# Fitting a nanobody to a helical face of a restriction endonuclease

How does a binder cover an oily surface while satisfying the polar groups around it? That is the problem posed by this site on a restriction endonuclease from Bacteroidales, a mostly helical face where aromatic and aliphatic side chains lie among charges and amides.

The target sequence is: MKDVCQLTDGEKKIGKGICLDAKYLRGKSSANVLNKGKFVYNGDNIILVDGENSGEVFTVPQDGYMGSTFKQLWLSSVMWKPYILAFILFYKEELRNSKRGAAIPHLNKELFYNLLIGIPPLAEQKRIACQINNLFQLIK

The starting binder, a 116-residue nanobody (VHH), is: EVQLVESGGGLVQAGGSLRLSCAASGSTVSDNPMGWYRQAPGKQRVVVASIFISGFALYSNSVKGRFTISRDNAKNTVYLQMNSLKPEDTAVYYCWLNDPRRRLYWGQGTQVTVSS

Backbone model:
């Protein structure tokens, strides 16, 4: 996993921008405006690393500052991006359920980087990603 | 109508082995993603293993190296070989079949109990 996916901090930036916190990204609040922070762009992927929903991935819908509970995902171009994201979805509950003694769930970064991700041919990556996403949509 | 019938559960001592079977009818095991999930009392359902149409398999991290999913296309059956069983593996195990038309089927479940 560590060779194809990294947790990053976005771009440190000064200037007015929308706060992309979890409540806003779920449509549960209006956006706040910040004047500095860790900036991400439309189409980037960010992951919750703190709180009840640790391991949840969002696709950034607009440029803005990511909330403090997020890290940005860097995804290697050597693999199909939706395949890596589907792999994270498959392991989401294990990534959240770290038994490190914390009262509030956190992303298990050690497990995240040590996950073994298979590298099948591109056509198979597409099929696996589709099947994982379909399974988890139906299971919930 | 798609039907899934699980069997092979039971009581086993820690460190033991069981093989679960899921016999399918009304659908073909090689044409659909299949797998297993389990539910312990008072716990949420957890996906244990998946086998994809190509035969590629994924496992939850808690069972990786101990459990193996496989299929026998001639018998239209999916198996879960469970080795080195632990008390935390105690649950009802359900086979599932994910129809390409976005219908998920599952069976009645089979109880697995691992005593310490």

Every structure and outcome here is computed, so each verdict reflects a prediction and not an experiment. Numbering is sequential along each chain and follows no antibody scheme, and residues belong to the binder unless assigned to the target. Each variant is compared with the parent sequence, meaning the best design so far.

## 1. L58F

Is it true that the L58F variant and the parent sequence bind about equally? No, the variant is predicted to bind worse. In CDR2, L58 rests against target F87 and F90. With phenylalanine there, no reliable binding pose emerges, perhaps because a rigid ring fits poorly beside those aromatics. Leucine stays.

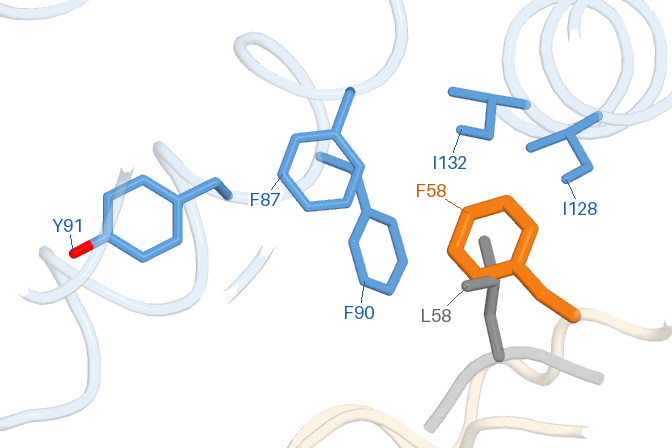
L58F is shown with the old side chain in gray, the new one in orange, and target residues, including F87 and F90, in blue. Here and below, any dashes link polar atoms that lie close in one sampled model; the text follows the consensus of the predictions, so the two can differ.

## 2. L58M

If you were ordering the L58M variant, should you expect better or worse binding? Better, by prediction. Methionine keeps the contacts with target F87 and F90 and also reaches target Y91 and I132. Its flexible, unbranched chain probably follows this hydrophobic surface more closely than leucine can. L58M is carried forward.

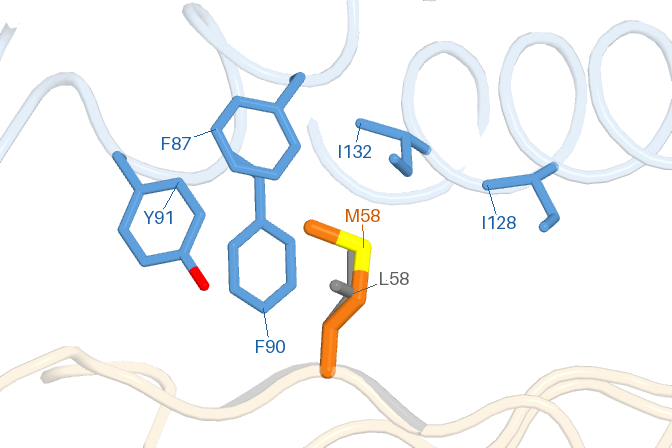
L58M is shown among target F87, F90, Y91 and I132.

## 3. Y59I and N98F

Do Y59I and N98F together improve binding? No, predicted binding declines. In the parent sequence, the Y59 backbone hydrogen-bonds to target Y91, and N98 in CDR3 bonds to target N134. Phenylalanine cannot replace an amide's hydrogen bond, which may matter, but the variant's placement is uncertain and neither substitution is isolated. Both are dropped.

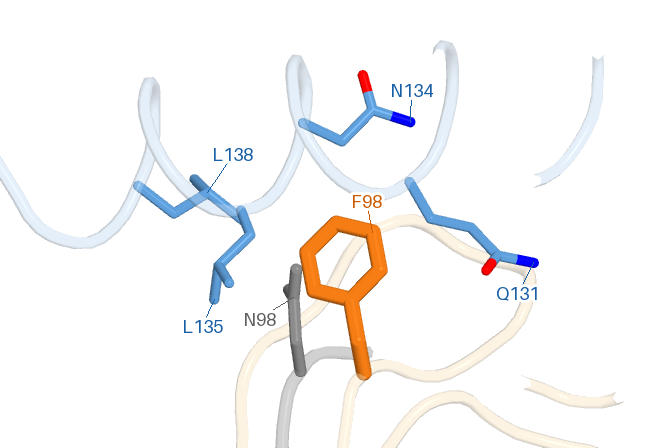
N98F is shown near target Q131, N134, L135 and L138.

## 4. I53K

Suppose you swap in I53K: is that an upgrade? No, it is a predicted downgrade. I53 in CDR2 lies against target Q131, whereas the lysine variant finds no convincing pose. A long, positive side chain may be unwelcome near target R127, though no contact confirms this. The parent sequence stands.

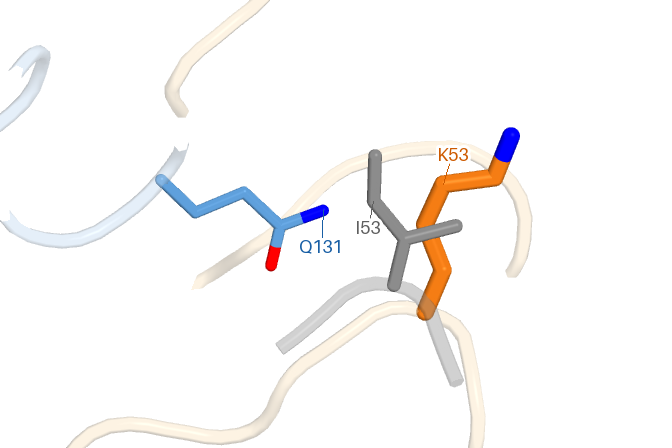
I53K is shown beside target Q131.

## 5. Y59W and N98Q

Do Y59W and N98Q sacrifice binding strength? No, modelled strength is preserved. W59 retains the backbone bond to target Y91, and Q98 touches target N134 without hydrogen-bonding to it. In the framework, Y37 and V47 gain hydrophobic contacts, while N61 loses target L111 and K64 loses its bond to target Y91. These shifts may cancel, and neither substitution is kept.

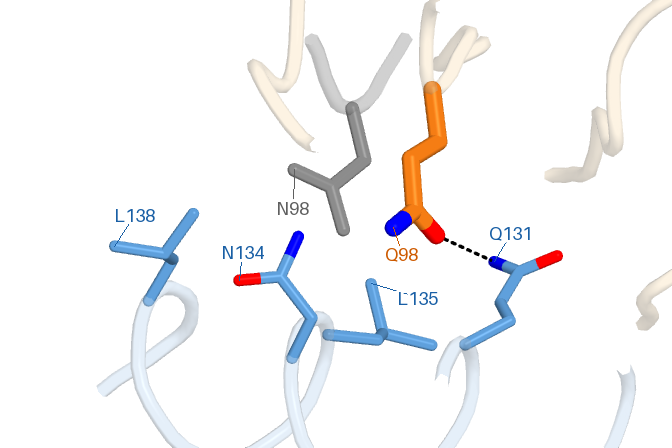
N98Q is shown with target N134 and its neighbours Q131, L135 and L138.

## 6. S50G, S54E and Y59S

Where does the variant with S50G, S54E and Y59S belong: stronger, weaker or unchanged? Its computed binding is about unchanged. G50 gives up glancing contact with target F90 and L135. E54 trades a hydrogen bond to target E124 for a salt bridge with target R127 and a bond to target Q131, while S59 keeps the backbone bond. A new salt bridge evidently guarantees no net gain, and the set is left behind.

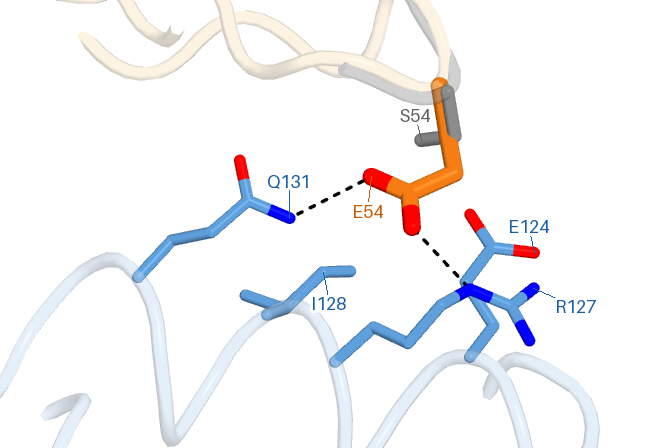
S54E is shown among target E124, R127, I128 and Q131.

## 7. F52L and Y59L

True or false: a variant with F52L and Y59L binds about as well as the parent sequence? False, it is predicted to bind far worse. F52 in CDR2 spans target I128, Q131 and I132, and the variant has no dependable pose. Since Y59 bonds through its backbone, losing the F52 ring seems the likelier cause, though the two are not separated. Neither is retained.

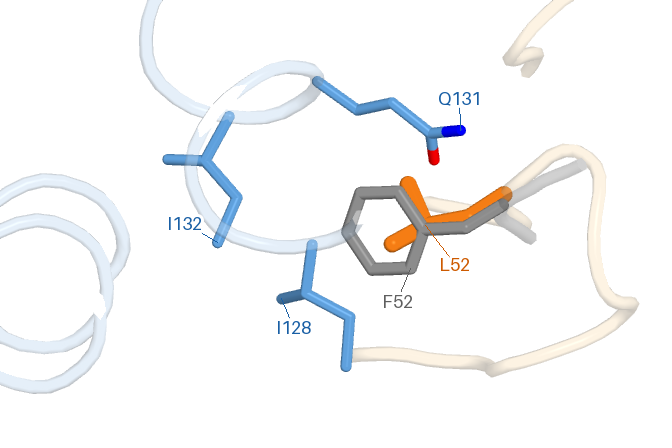
F52L is shown against target I128, Q131 and I132.

## 8. F56Y and R102P

Would ordering F56Y with R102P get you a better or a worse binder? A better one, in the prediction. Y56 stays against target I128, as F56 does. In CDR3, R102 has no lasting contact, but proline settles onto target N134 and L138.

Framework Y37 also gains target I139, and V47 gains target L135 and F136, although N98 loses its bond to target N134. Broader packing plausibly outweighs that loss. Both substitutions join the parent sequence and share the credit.

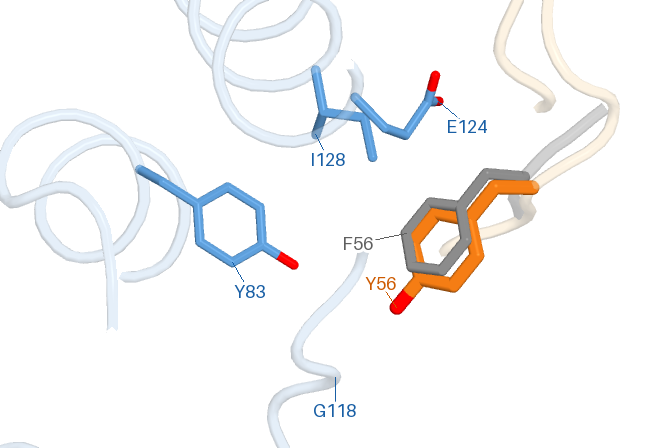
F56Y is shown with target Y83, G118, E124 and I128.

## 9. S50M, F52L and Y59D

Does combining S50M, F52L and Y59D represent an improvement? No, it is a large predicted regression. M50 meets target F90 and I132, but L52 loses the latter contact. D59 keeps its backbone bond to target Y91, while K64 loses its own bond to that residue. F52L again accompanies a steep fall, suggesting without proving that the ring matters. All three are discarded.

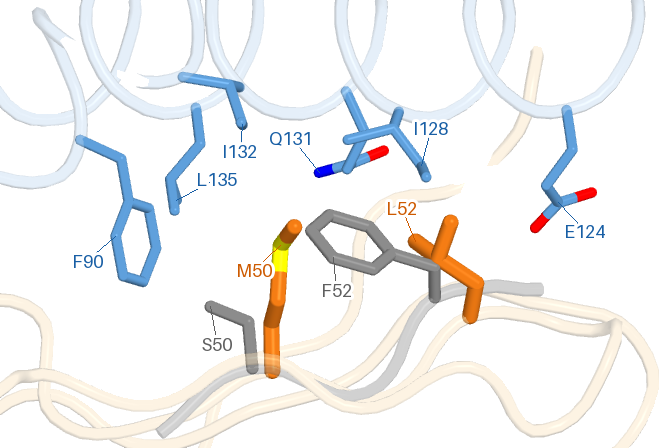
F52L and S50M are shown near target F90, I128, Q131, I132 and L135.

## 10. P33A, R103L and L104V

If someone introduces P33A, R103L and L104V, is binding upgraded? No, the modelled downgrade is large. A33 in CDR1 still meets target Q131. In CDR3, however, L103 loses a faint touch on target L138, and the shorter V104 no longer reaches target I139. Y37 and P102 also lose contacts in that patch. Uncovering the helix end may explain the drop, despite gains at S54 and N98. The parent sequence remains.

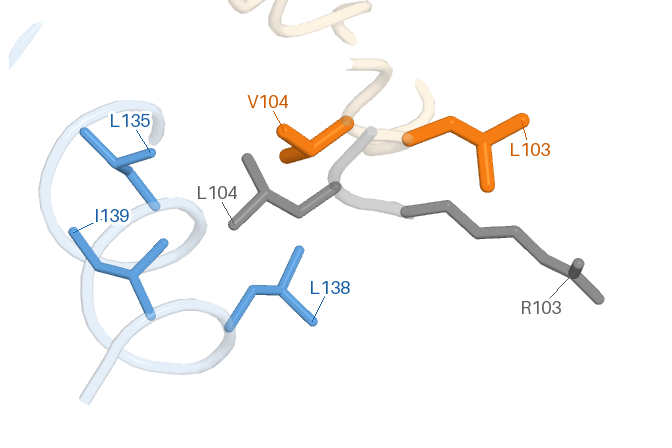
L104V and R103L are shown beside target L135, L138 and I139.

## 11. S54G, M58H and Y59V

Is strength sacrificed by S54G, M58H and Y59V? Yes, predicted strength falls sharply. The variant cannot be placed with confidence, so only the old contacts offer clues. It removes the serine that bonds to target E124 and puts a polar ring where M58 fills a hydrophobic patch. Histidine is a reasonable but unproven suspect, and nothing is carried forward.

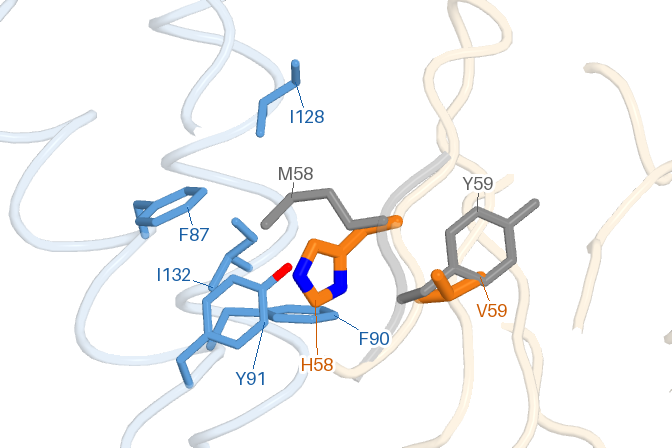
M58H and Y59V are laid onto the parent sequence's pose, near target F87, F90, Y91 and I132.

## 12. S54N

Would you sort S54N as stronger, weaker or no change? It is computed to be much weaker. S54 hydrogen-bonds to target E124, and asparagine leaves no trustworthy pose. Size alone is a poor explanation, because the larger glutamate is tolerated in variant 6. The contacts do not explain this result, and serine stays.

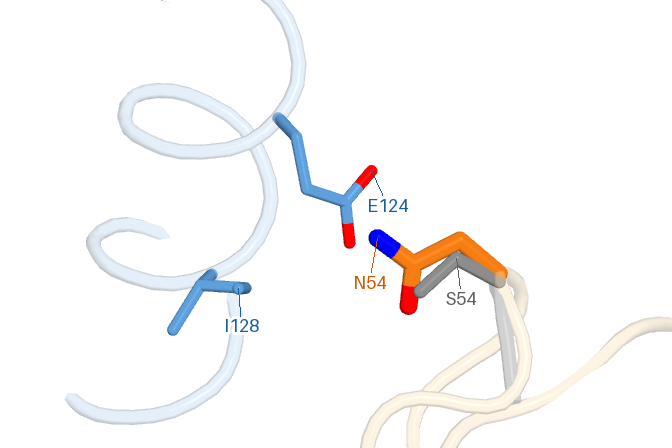
S54N is laid onto the parent sequence's pose, beside target E124 and I128.

## 13. I53S

Someone claims that the I53S variant and the parent sequence bind about equally; is that true? Yes, their predicted binding is similar. Serine replaces packing against target Q131 with a hydrogen bond to it, and S54 adds contact with target E124. The trade appears even, so I53S is not adopted.

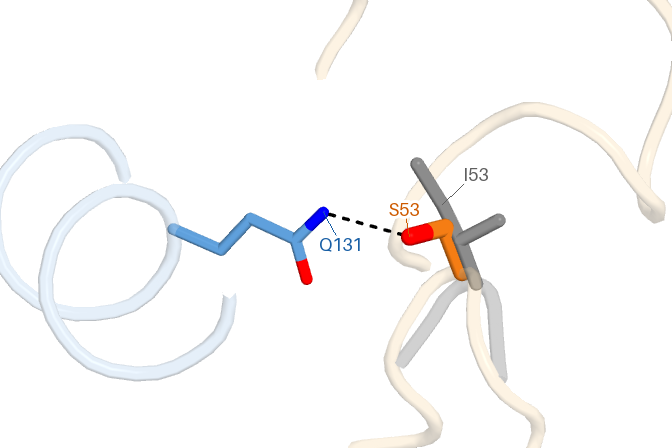
I53S is shown next to target Q131.

## 14. I53T and G55D

Before ordering I53T with G55D, would you bet on better or worse binding? Modelled binding improves. Where isoleucine only leans on target Q131, threonine hydrogen-bonds to it through both backbone and side chain, and S54 gains packing with target E124. D55 makes no consistent contact but could influence loop shape or charge. Both substitutions are kept, with their separate contributions unknown.

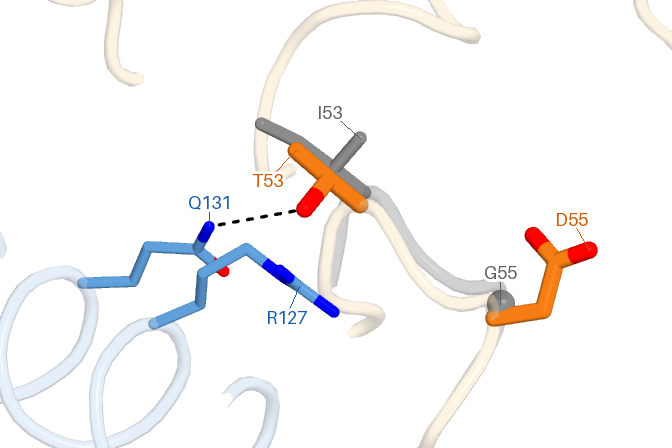
I53T and G55D are shown with target R127 and Q131.

## 15. T53S, S54G and A57I

Is the variant with T53S, S54G and A57I an improvement? Yes, it is predicted to bind better. S53 keeps the backbone bond to target Q131, and its side chain now bonds to target E124 and R127. G54 holds target E124 through its backbone, while I57, like alanine, has no stable partner.

Nearby, F52 gains target F90 and L135, and Y56 bonds to target Y83. Smaller residues may let CDR2 seat more closely. All three substitutions enter the parent sequence.

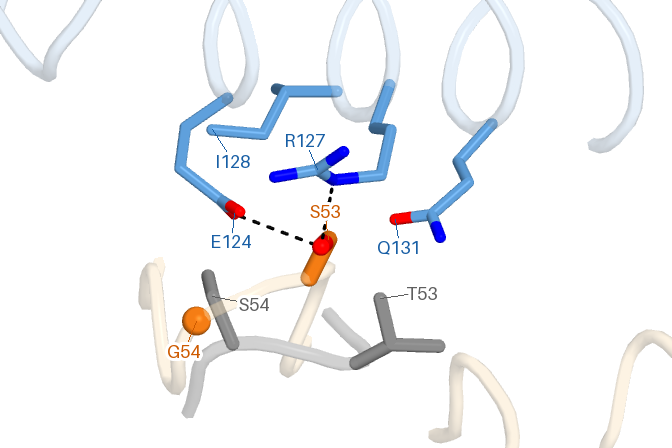
T53S and S54G are shown among target E124, R127, I128 and Q131.

## 16. M58W and R103I

Suppose M58W and R103I go in: would that upgrade binding? No, expected binding is far worse. M58 nestles among target F87, F90, Y91 and I132, whereas R103 only grazes target L138. The variant yields no credible pose. Trouble fitting a ring at 58 would agree with the phenylalanine and histidine variants, although R103I may contribute. Both are rejected.

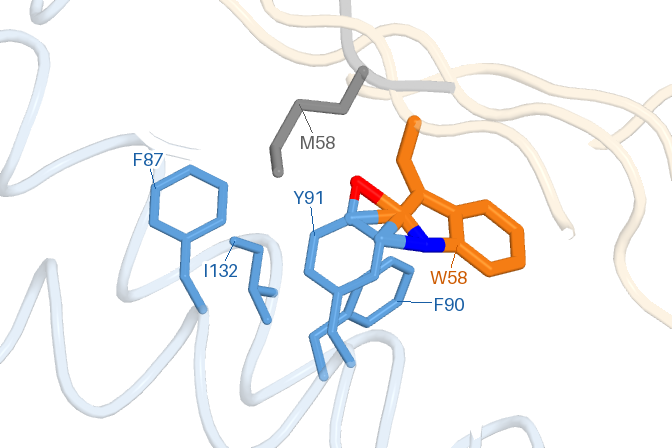
M58W is shown against target F87, F90, Y91 and I132.

## The resulting design

Variant 15 is the best overall and is predicted to bind far better than the starting nanobody, with a confidently modelled interface. It carries I53S, S54G, G55D, F56Y, A57I, L58M and R102P.

Its sequence is: EVQLVESGGGLVQAGGSLRLSCAASGSTVSDNPMGWYRQAPGKQRVVVASIFSGDYIMYSNSVKGRFTISRDNAKNTVYLQMNSLKPEDTAVYYCWLNDPRPRLYWGQGTQVTVSS

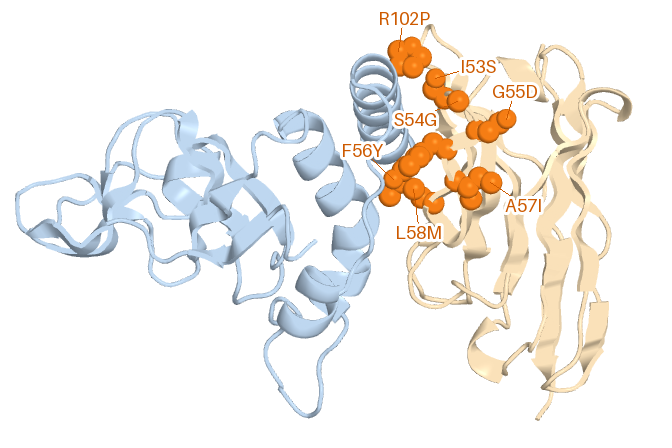
The whole final complex shows the target in pale blue and the binder in pale orange, with side chains that differ from the start as orange spheres.

## What this target wants from a binder

The predictions favor a hydrophobic centre in CDR2: flexible M58 against target F87, F90, Y91 and I132, and aromatic F52 reaching from target I128 to L135. At the polar edge, they favor S53 and G54 together, hydrogen-bonding to target E124, R127 and Q131, with Y56 bonding to target Y83. Position 59 bonds through its backbone, and no variant replacing its tyrosine comes out ahead.

They also favor covering the target's terminal helix from N134 to I139 with W96, P102 and L104 of CDR3 and framework Y37 and V47. Framework R45 adds a bond to the backbone of target I139, and the N61 and S62 backbones hold target E94.

The predictions argue against phenylalanine at 58, lysine at 53 and asparagine at 54. Less firmly, since the evidence comes from combined substitutions, they also discourage other rings at 58, leucine at 52 and a shorter side chain at 104.